# Antibody Fv design against YcgL domain-containing protein COC09_02890

The target was YcgL domain-containing protein COC09_02890, from a Gammaproteobacteria bacterium.

Target sequence: MTTQTERTCEIYRCSYKEGMYLYIDKKDKLDDLPDALKKKIGQPELSMTLTITAETKLANANPKAILAALDTQGFYLQMPINPIDYMQEVNEQNYFLGKESG

Starting Fv, numbered sequentially along each chain: VH: EVQLLESGGGLVQPGGSLRLSCAASGFNIGNYKLMWVRQAPGKGLEWVSGIYPGTNFAVYADSVKGRFTISRDNSKNTLYLQMNSLRAEDTAVYYCAYIYYSRSIPTVSNIWGQGTMVTVSS VL: DIQMTQSPSTLSASVGDRVTITCRASQSVSSRLAWYQQKPGKAPKLLIYKASILLSGVPSRFSGSGSGTEFTLTISSLQPDDFATYYCQQTNDGWTFGQGTKVEIK

Computed backbone of the complex, before any changes:
Amino acid sequence: MTTQTERTCEIYRCSYKEGMYLYIDKKDKLDDLPDALKKKIGQPELSMTLTITAETKLANANPKAILAALDTQGFYLQMPINPIDYMQEVNEQNYFLGKESG
Amino acid sequence: EVQLLESGGGLVQPGGSLRLSCAASGFNIGNYKLMWVRQAPGKGLEWVSGIYPGTNFAVYADSVKGRFTISRDNSKNTLYLQMNSLRAEDTAVYYCAYIYYSRSIPTVSNIWGQGTMVTVSS
Amino acid sequence: DIQMTQSPSTLSASVGDRVTITCRASQSVSSRLAWYQQKPGKAPKLLIYKASILLSGVPSRFSGSGSGTEFTLTISSLQPDDFATYYCQQTNDGWTFGQGTKVEIK
């Protein structure tokens, strides 16, 4: 038995709130998501397609957590950056990368 | 061994606050769909709140919206329920639980804690 | 919140009987429906996930069916261990439970 080690993901920018991104497997459909999630994300817009592995470098997300969530529930919702973590990251001058890599 | 252990219950006055904890062992709570479910003495199950894997995407029952907040701390492997503005009708045993389901390795598992009693009384 | 209505609320049955419990949702929940068993003084136990997926270790006499707004839990031949209260739960919008069905002997 094997856990899927990589997935081609569609990453959507969620219009409802700045910094919210939705990951789904390219093989899955937005329409099949729970209604609670659909209410949360508003009208998502496709931002990019990316193949994610356990080793993929992401600024504000753990790739292993993404792969697990895609397996167990069919989506991963990245929430906006915690204000405390954001201030620490801005002091290190990397906050643009955090918003872009989602 | 996979386990969930609730704590933090007790007696509190109406309008008061209480924070419940659910310590997990044997798995990382960040990857699991977790919930709080309560049961008043002699009554049925009532879902209170849930949190989806990965992030702080949470859902709440209408009866607790605005008063209760579910959260998790991955570094402590612990789920929380912050309960504010408590009312007599919040009196119940509070359980934490998860349902795990893998599509690629078809498995389903479900674990409940033993529960912690919350009594709201003047 | 989506309202979940179980019927019957109480059911009297004998060992060997076929038992059917119905759960109706106030709006579609797709197949996002679970069934639980609870005995007095104990935490609930999940029997069926996604309307029809039987958990490992749950006897095959239990089965679930339905989608959308109407779901059933069936026990094909009731055993002494099956006298308990049964709950459905939807997880499409909110994660609400039905009010429960108590299965009693005689």
């Amino acid at each position: 038995m094997t856990t899927q080690t990589e997935r081609t993901c569609e990453i959507y920018r969620c219009s409802y709130k700045e910094g919210m991104y939705l990951y789904i497997d390219k093989k899955d459909k937005l329409d099949d998501l729970p209604d609670a999630l659909k209410k949360k994300i508003g009208q998502p817009e496709l931002s990019m397609t990316l193949t994610i592995t356990a080793e993929t470098k992401l600024a504000n997300a753990n790739p292993k957590a993404i792969l697990a969530a895609l397996d167990t529930q069919g989506f991963y919702l990245q929430m906006p950056i915690n204000p405390i973590d954001y201030m620490q990251e801005v002091n290190e001058q990397n906050y643009f990368l955090g918003k872009e890599s989602g | 061994e996979v386990q969930l252990l609730e704590s933090g219950g007790g007696l509190v006055q109406p309008g008061g606050s209480l924070r419940l904890s659910c310590a997990a062992s044997g798995f990382n709570i960040g990857n699991y769909k977790l919930m709080w479910v309560r049961q008043a003495p002699g009554k049925g199950l009532e879902w209170v709140s849930g949190i989806y894997p990965g992030t702080n995407f949470a859902v709440y029952a209408d009866s607790v919206k605005g008063r209760f907040t579910i959260s998790r701390d991955n570094s402590k492997n612990t789920l929380y329920l912050q309960m504010n503005s408590l009312r007599a009708e919040d009196t119940a045993v509070y359980y934490c639980a998860y349902i795990y389901y893998s599509r690629s390795i078809p498995t389903v598992s479900n674990i409940w804690g033993q529960g912690t009693m919350v009594t709201v009384s003047s | 919140d989506i309202q979940m209505t179980q019927s019957p609320s109480t059911l009297s049955a004998s060992v060997g009987d076929r038992v059917t419990i119905t759960c109706r949702a106030s709006q579609s929940v797709s197949s996002r429906l679970a069934w639980y068993q609870q005995k007095p003084g104990k935490a609930p136990k999940l029997l069926i996930y996604k309307a029809s997926i039987l958990l490992s270790g749950v006897p095959s006499r239990f089965s679930g069916s339905g989608s959308g707004t109407e779901f059933t839990l069936t026990i094909s031949s009731l055993q002494p261990d099956d006298f308990a209260t049964y709950y459905c739960q939807q997880t499409n919008d909110g994660w609400t439970f039905g009010q429960g069905t108590k299965v009693e002997i005689k």

All structures and effects on binding described here were computed from predicted interfaces, and none was measured.

## Step 1: heavy F57L and light D93T

Heavy F57, in CDR-H2, packed against target L37, K40, F75 and L77. Light D93, in CDR-L3, lay against target D35 and formed a salt bridge with target K39. Replacing them with leucine and threonine was predicted to be severely damaging, and the starting design was kept.

The variant could not be placed reliably on the target. Losing the ring could have loosened a hydrophobic patch, and losing the acid removed a charge partner for K39, but their effects could not be separated.

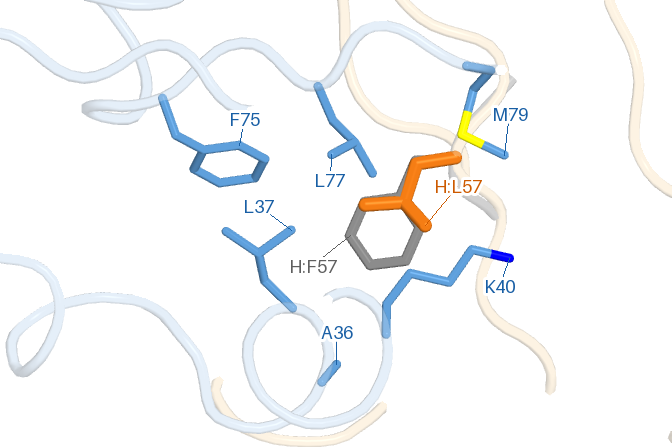
Heavy F57L laid onto the earlier pose near target L37, K40, F75 and L77, with the old side chain gray, the new one orange and target residues blue. These views use one predicted model apiece and draw its polar contacts as dashes; the description keeps to bonds found in a majority of the models.

## Step 2: heavy P53A

Heavy P53, in CDR-H2, rested against target Q73. With alanine there, the modelled interface improved, and this became the best design so far.

The pose shifted, the backbone of A53 hydrogen-bonded to Q73, and heavy F57 gained contact with target A36. Proline has no backbone NH and restricts loop shape, so alanine probably helped by freeing the main chain to meet Q73.

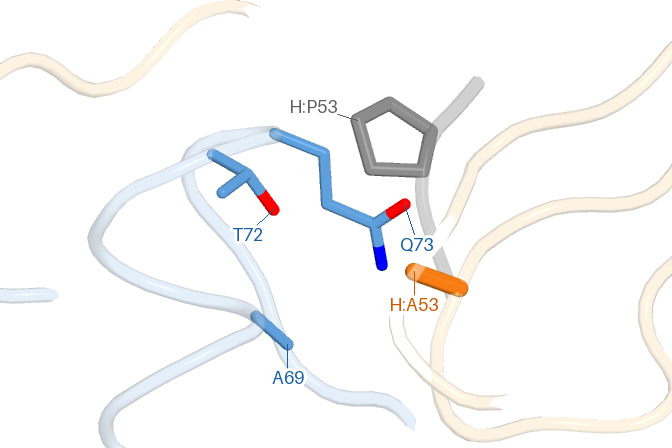
Heavy P53A beside target A69, T72 and Q73.

## Step 3: heavy R103Y and light Q27N

Heavy R103, in CDR-H3, formed a salt bridge with target D28 and a hydrogen bond to the backbone of target L70, while its own backbone bonded twice to target D71. It also lay near the like charge of target R7. Light Q27, in CDR-L1, only grazed target D35. The modelled interaction became much weaker with both replaced, and neither substitution was kept.

In a shifted pose, Y103 merely brushed D71 and N27 had no stable contact. The lost arginine network seemed the likelier cause, although the pair did not isolate it.

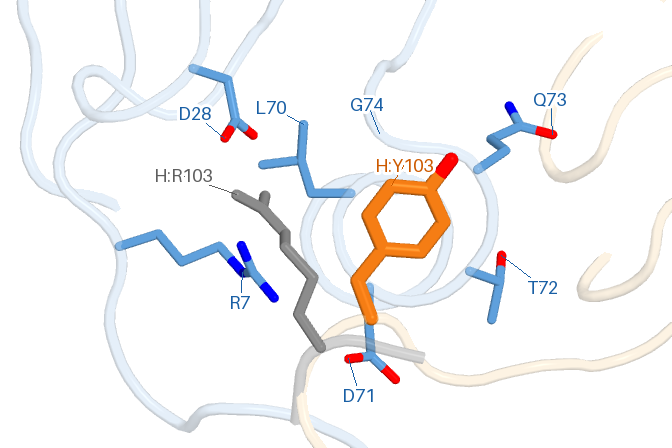
Heavy R103Y among target R7, D28, L70 and D71.

## Step 4: heavy N56K

Heavy N56, in CDR-H2, had only faint contact with target M79 and Q93. Lysine here was expected to reduce affinity sharply and was dropped.

K56 found no steady partner, the pose moved, and light D93 lost its packing against target D35. These contacts did not explain so large an effect. Asparagine may have supported a turn in the loop, as it adopts backbone angles that most residues find costly.

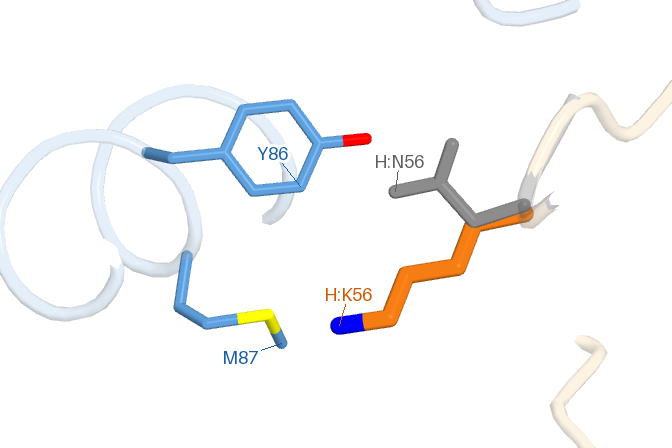
Heavy N56K with target Y86 and M87, the old binder laid onto the new pose.

## Step 5: heavy S104T

Heavy S104, in CDR-H3, hydrogen-bonded to target D71 through both backbone and side chain. Threonine was predicted to be tolerated but brought no clear gain, so serine stayed.

T104 kept both bonds and added packing against target Q4. Elsewhere, heavy T55 picked up target Y76 and heavy R103 packed against D71. The shared hydroxyl probably explained why the two residues behaved alike.

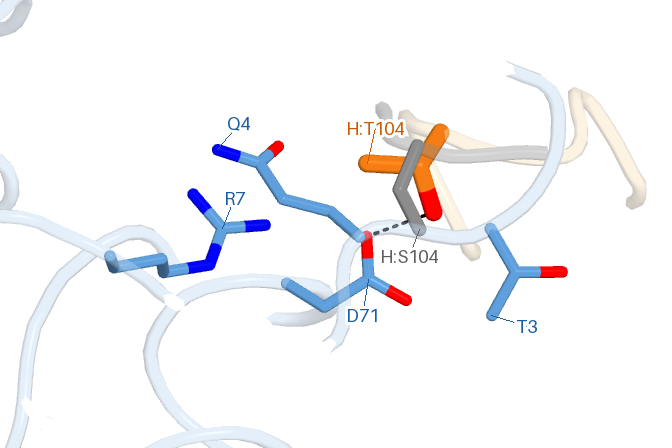
Heavy S104T near target T3, Q4, R7 and D71.

## Step 6: heavy R103K

Lysine replaced the heavy-chain arginine that linked target D28, L70 and D71. The modelled interaction stayed about as strong, and arginine was retained.

K103 kept both backbone bonds to D71 but lost the D28 salt bridge, the L70 bond and the close approach to target R7. As the pose shifted, heavy T55 gained target Y76 and heavy F57 lost target A36. The salt bridge thus appeared dispensable when a flexible, positive side chain remained and the backbone still held D71.

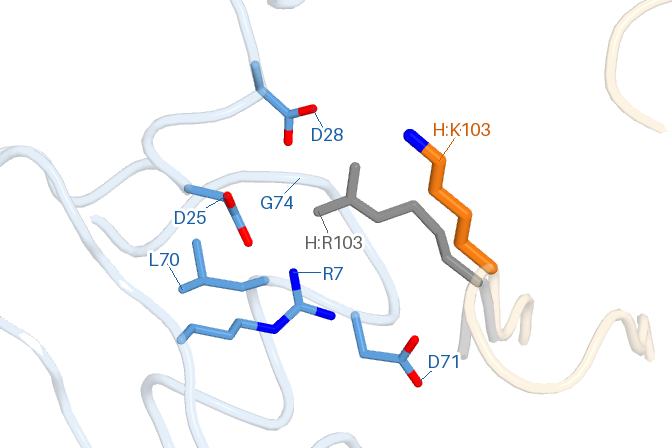
Heavy R103K among target R7, D25, D28, L70 and D71.

## Step 7: light D93K

This substitution reversed the charge of light D93, which lay against target D35 and paired with target K39. The modelled interface deteriorated, so aspartate stayed.

K93 still packed against D35, and heavy R103 gained packing on target D71, but the salt bridge was gone. A lysine near K39 probably turned attraction into repulsion, which the acidic D35 did not offset.

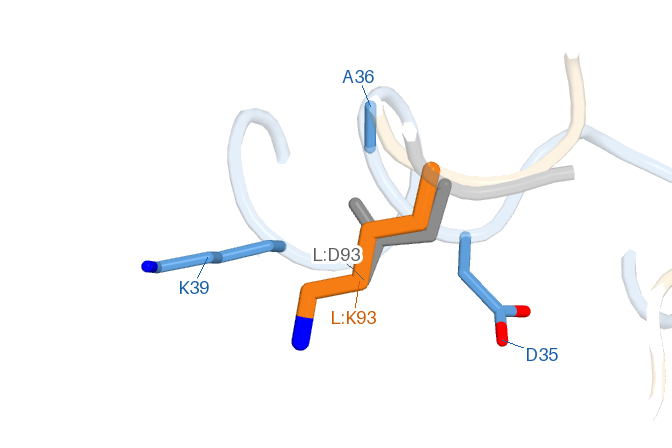
Light D93K beside target D35, A36 and K39.

## Step 8: heavy Y52V

Heavy Y52, in CDR-H2, packed against target Q73 and F75. Valine was predicted to be highly damaging and was not carried forward.

No dependable pose emerged. A short, branched side chain probably could not span the surface the ring had covered, suggesting that hydrophobicity alone was not enough here.

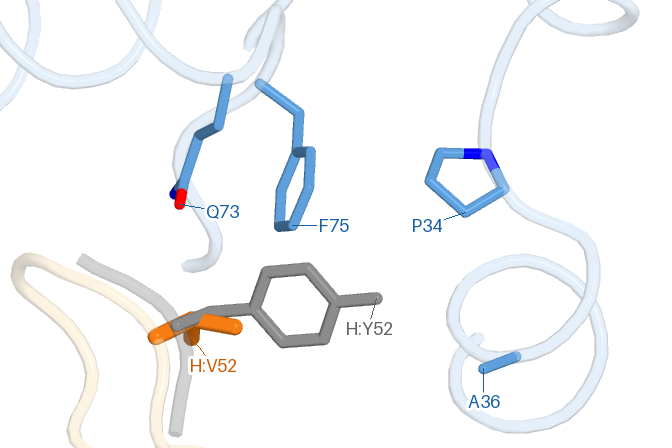
Heavy Y52V laid onto the earlier pose near target P34, A36, Q73 and F75.

## Step 9: heavy L34T and F57L

Heavy L34, in CDR-H1, had no steady target contact, whereas heavy F57 now touched target A36, L37, K40, F75 and L77. Together, the substitutions were expected to reduce affinity greatly, and both were discarded.

The binding pose was again uncertain. This repeat of step 1 cast suspicion on F57L, but threonine at heavy 34 could also have disturbed the packing beneath the loops.

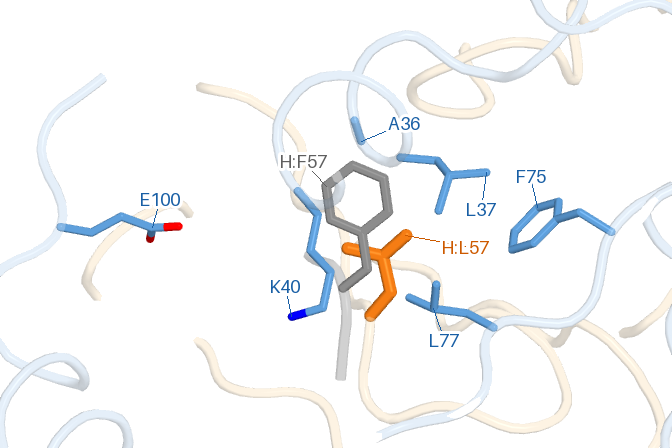
Heavy F57L near target A36, L37, K40, F75 and L77.

## Step 10: heavy T55W

Heavy T55, in CDR-H2, only skimmed target L77 and M79 in the best design so far. With tryptophan, the modelled interaction got weaker, and threonine was kept.

W55 packed against M79 and heavy R103 against target D71, but the pose shifted. Accommodating the large ring may have cost more than its new contact returned.

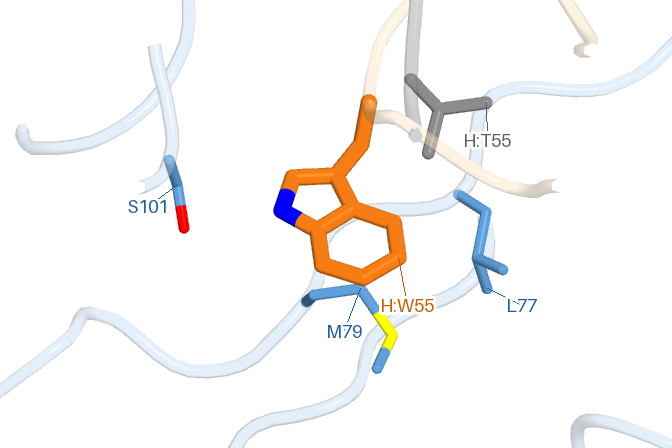
Heavy T55W near target L77, M79 and S101.

## Step 11: light R32D

Light R32, in CDR-L1, hydrogen-bonded to the backbone of target D32 and lay along target L33 and P34. Aspartate was predicted to be damaging and was not adopted.

The new residue made no stable target contact, and light N92 lost a hydrogen bond to target D35. Aspartate likely lacked the reach and hydrogen-bond donors of arginine, and its charge suited this acidic stretch poorly.

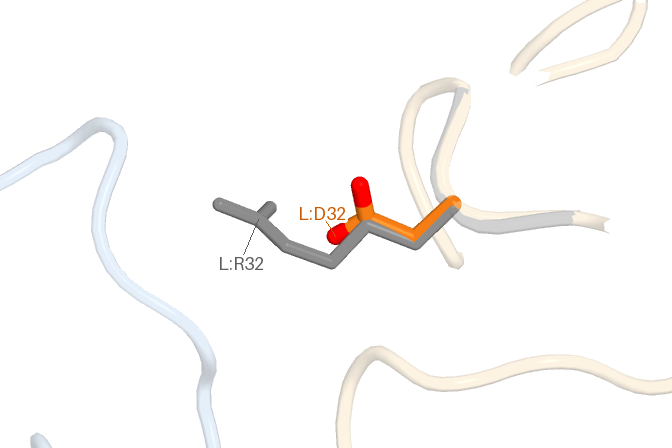
Light R32D, the old binder laid onto the new pose, with no target residue close enough to draw.

## Step 12: heavy R103F

Phenylalanine took the place of heavy R103, the partner of target D28, L70 and D71. The modelled interface deteriorated badly, leaving the best design so far unchanged.

Only one backbone bond to D71 survived. Taken with the tyrosine and lysine variants, this suggested that a rigid, uncharged ring fitted poorly among these acidic residues and disturbed the backbone's hold on D71.

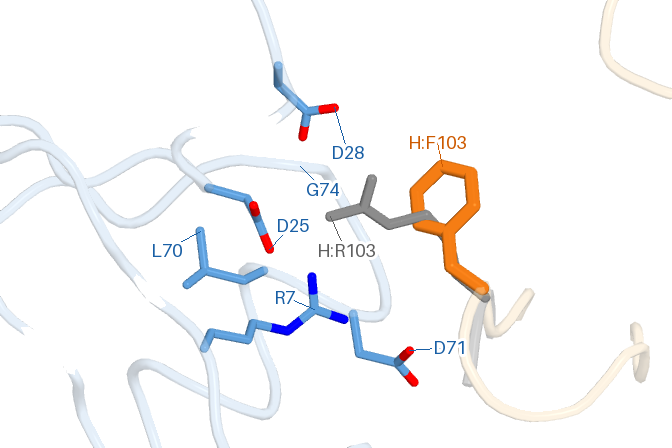
Heavy R103F among target R7, D25, D28, L70 and D71.

## Step 13: heavy N31D and I105T

Heavy N31, in CDR-H1, just reached target T72, and heavy I105, in CDR-H3, packed against target T3. The pair of substitutions was predicted to be advantageous, and both joined heavy P53A in the best design so far.

Heavy D31 still only grazed T72, T105 lightly touched target M1 and T2, and heavy R103 gained packing against target D71. The CDR-H3 loop may have settled better, but the contacts gave no clear explanation and neither substitution could be credited alone.

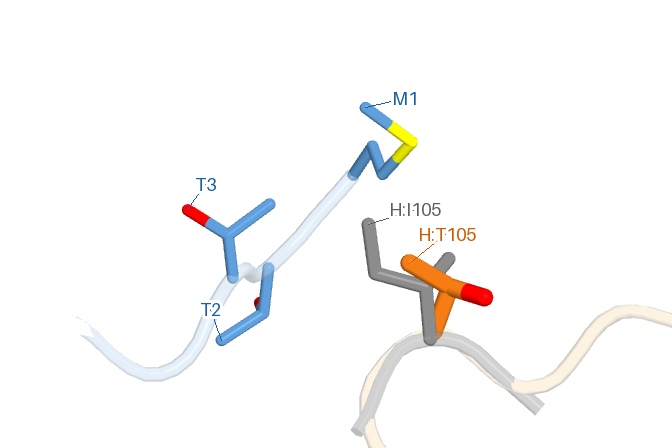
Heavy I105T beside target M1, T2 and T3.

## Step 14: heavy Y101E and S109L

In CDR-H3, heavy Y101 lay at the edge of target D71 and T72, while heavy S109 had no steady target contact. The modelled interaction weakened greatly with these substitutions, and neither was retained.

E101 and L109 were as peripheral as their predecessors. Heavy D31 even gained packing on target A68 and a backbone bond to T72, and heavy A53 reached target A69. Repulsion between E101 and D71 or a change in loop support may have outweighed these gains.

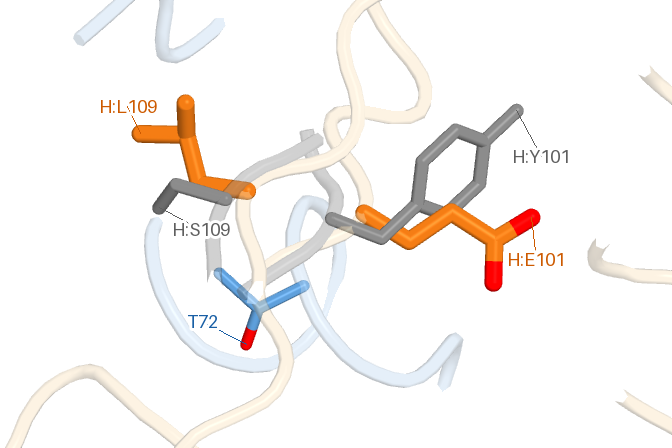
Heavy Y101E and S109L, shown with target T72.

## Step 15: heavy Y52V and Y101V

Valines replaced heavy Y52, which packed against target Q73 and F75, and heavy Y101, which brushed target D71 and T72. This was expected to reduce affinity steeply, so both tyrosines stayed.

The variant had no reliable pose. Y52V alone had done the same in step 8, so little could be learned about Y101V.

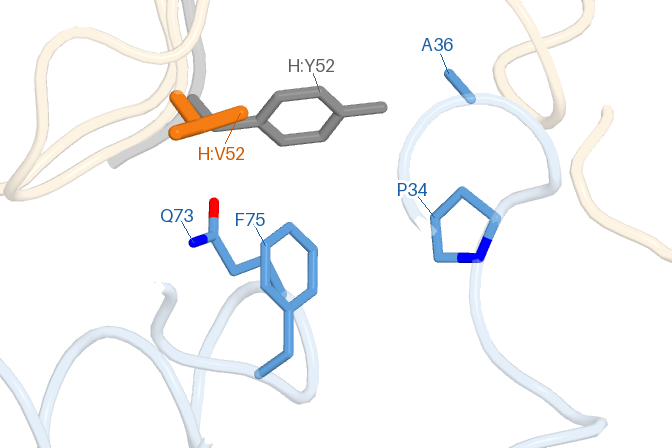
Heavy Y52V laid onto the earlier pose beside target P34, A36, Q73 and F75.

## Step 16: heavy D31Y and T55S

Heavy D31 had slight contact with target T72, as did heavy T55 with target L77 and M79. The two substitutions were predicted to be tolerated, without a gain that warranted keeping them.

Y31 packed against target A65 and A68, while S55 kept the same faint contacts as threonine. Both positions seemed to allow some variation, although opposing effects could have cancelled.

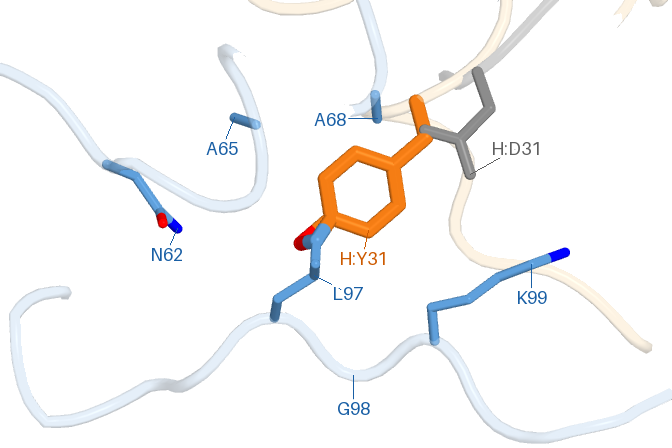
Heavy D31Y near target N62, A65 and A68.

## Step 17: heavy Y100V and R103L

In CDR-H3, heavy Y100 packed against target T72, and heavy R103 engaged target D28, L70 and D71. With valine and leucine, the modelled interface deteriorated sharply, and the pair was dropped.

V100 hardly reached T72. L103 kept packing and a backbone-to-backbone bond with D71 but lost the other polar contacts. The pose shifted, and light D93 lost its packing on target D35. The result fitted a preference for positive charge at heavy 103, though the missing ring could also have contributed.

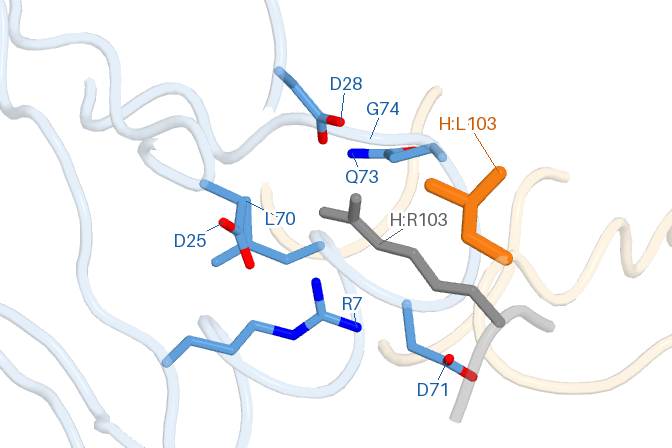
Heavy R103L among target R7, D25, D28, L70 and D71.

## Step 18: heavy Y52D and Y101E

Acids replaced heavy Y52, which lay against target Q73 and F75, and heavy Y101, which skirted target D71 and T72. The combination was predicted to be severely damaging and was not kept.

No pose could be assigned with confidence. Aspartate probably could not replace a ring against F75, and glutamate may have been repelled by D71, but their contributions were not separated.

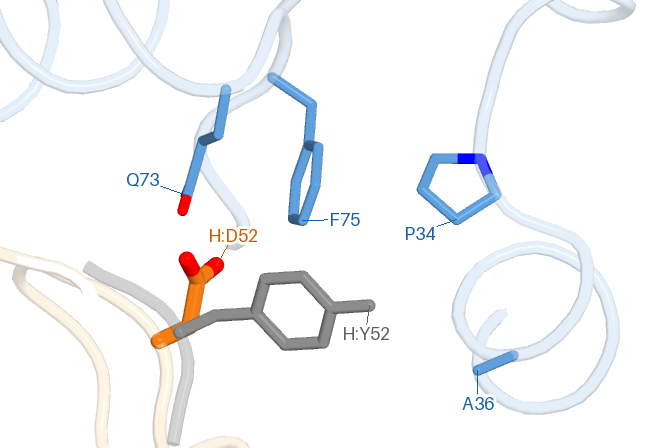
Heavy Y52D laid onto the earlier pose near target P34, A36, Q73 and F75.

## The final design and what the predictions favored

The best design overall came from step 13 and carried heavy N31D, P53A and I105T. Its interface was modelled with confidence and was predicted to be far better than that of the starting design.

Final Fv: VH: EVQLLESGGGLVQPGGSLRLSCAASGFNIGDYKLMWVRQAPGKGLEWVSGIYAGTNFAVYADSVKGRFTISRDNSKNTLYLQMNSLRAEDTAVYYCAYIYYSRSTPTVSNIWGQGTMVTVSS VL: DIQMTQSPSTLSASVGDRVTITCRASQSVSSRLAWYQQKPGKAPKLLIYKASILLSGVPSRFSGSGSGTEFTLTISSLQPDDFATYYCQQTNDGWTFGQGTKVEIK

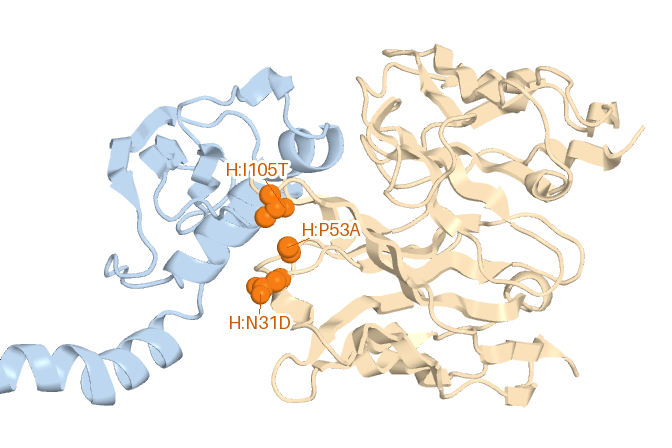
The final complex, with the target pale blue, the binder pale orange and side chains that differ from the start as orange spheres.

Around target F75, the predictions favored aromatic rings at heavy 52 and 57, although F57 was never replaced alone. They also favored alanine over proline at heavy 53, where the backbone bonded to target Q73, asparagine over lysine at heavy 56, and a small residue at heavy 55.

At target D71, they favored a CDR-H3 loop that offered backbone hydrogen bonds, with arginine or lysine at heavy 103 and serine or threonine at heavy 104. Heavy S102 also bonded to D71 but was never varied, and heavy Y100 packed against target T72.

On the light chain, they favored arginine at 32 along target D32 to P34 and an acid at 93 facing target K39. Light N92, also never varied, bonded to target D35 and A36.

The predictions argued against shrinking the interface rings, placing an uncharged ring at heavy 103, adding bulk at heavy 55, or reversing either light-chain charge. Replacing heavy Y101 also fared poorly, though always alongside another substitution.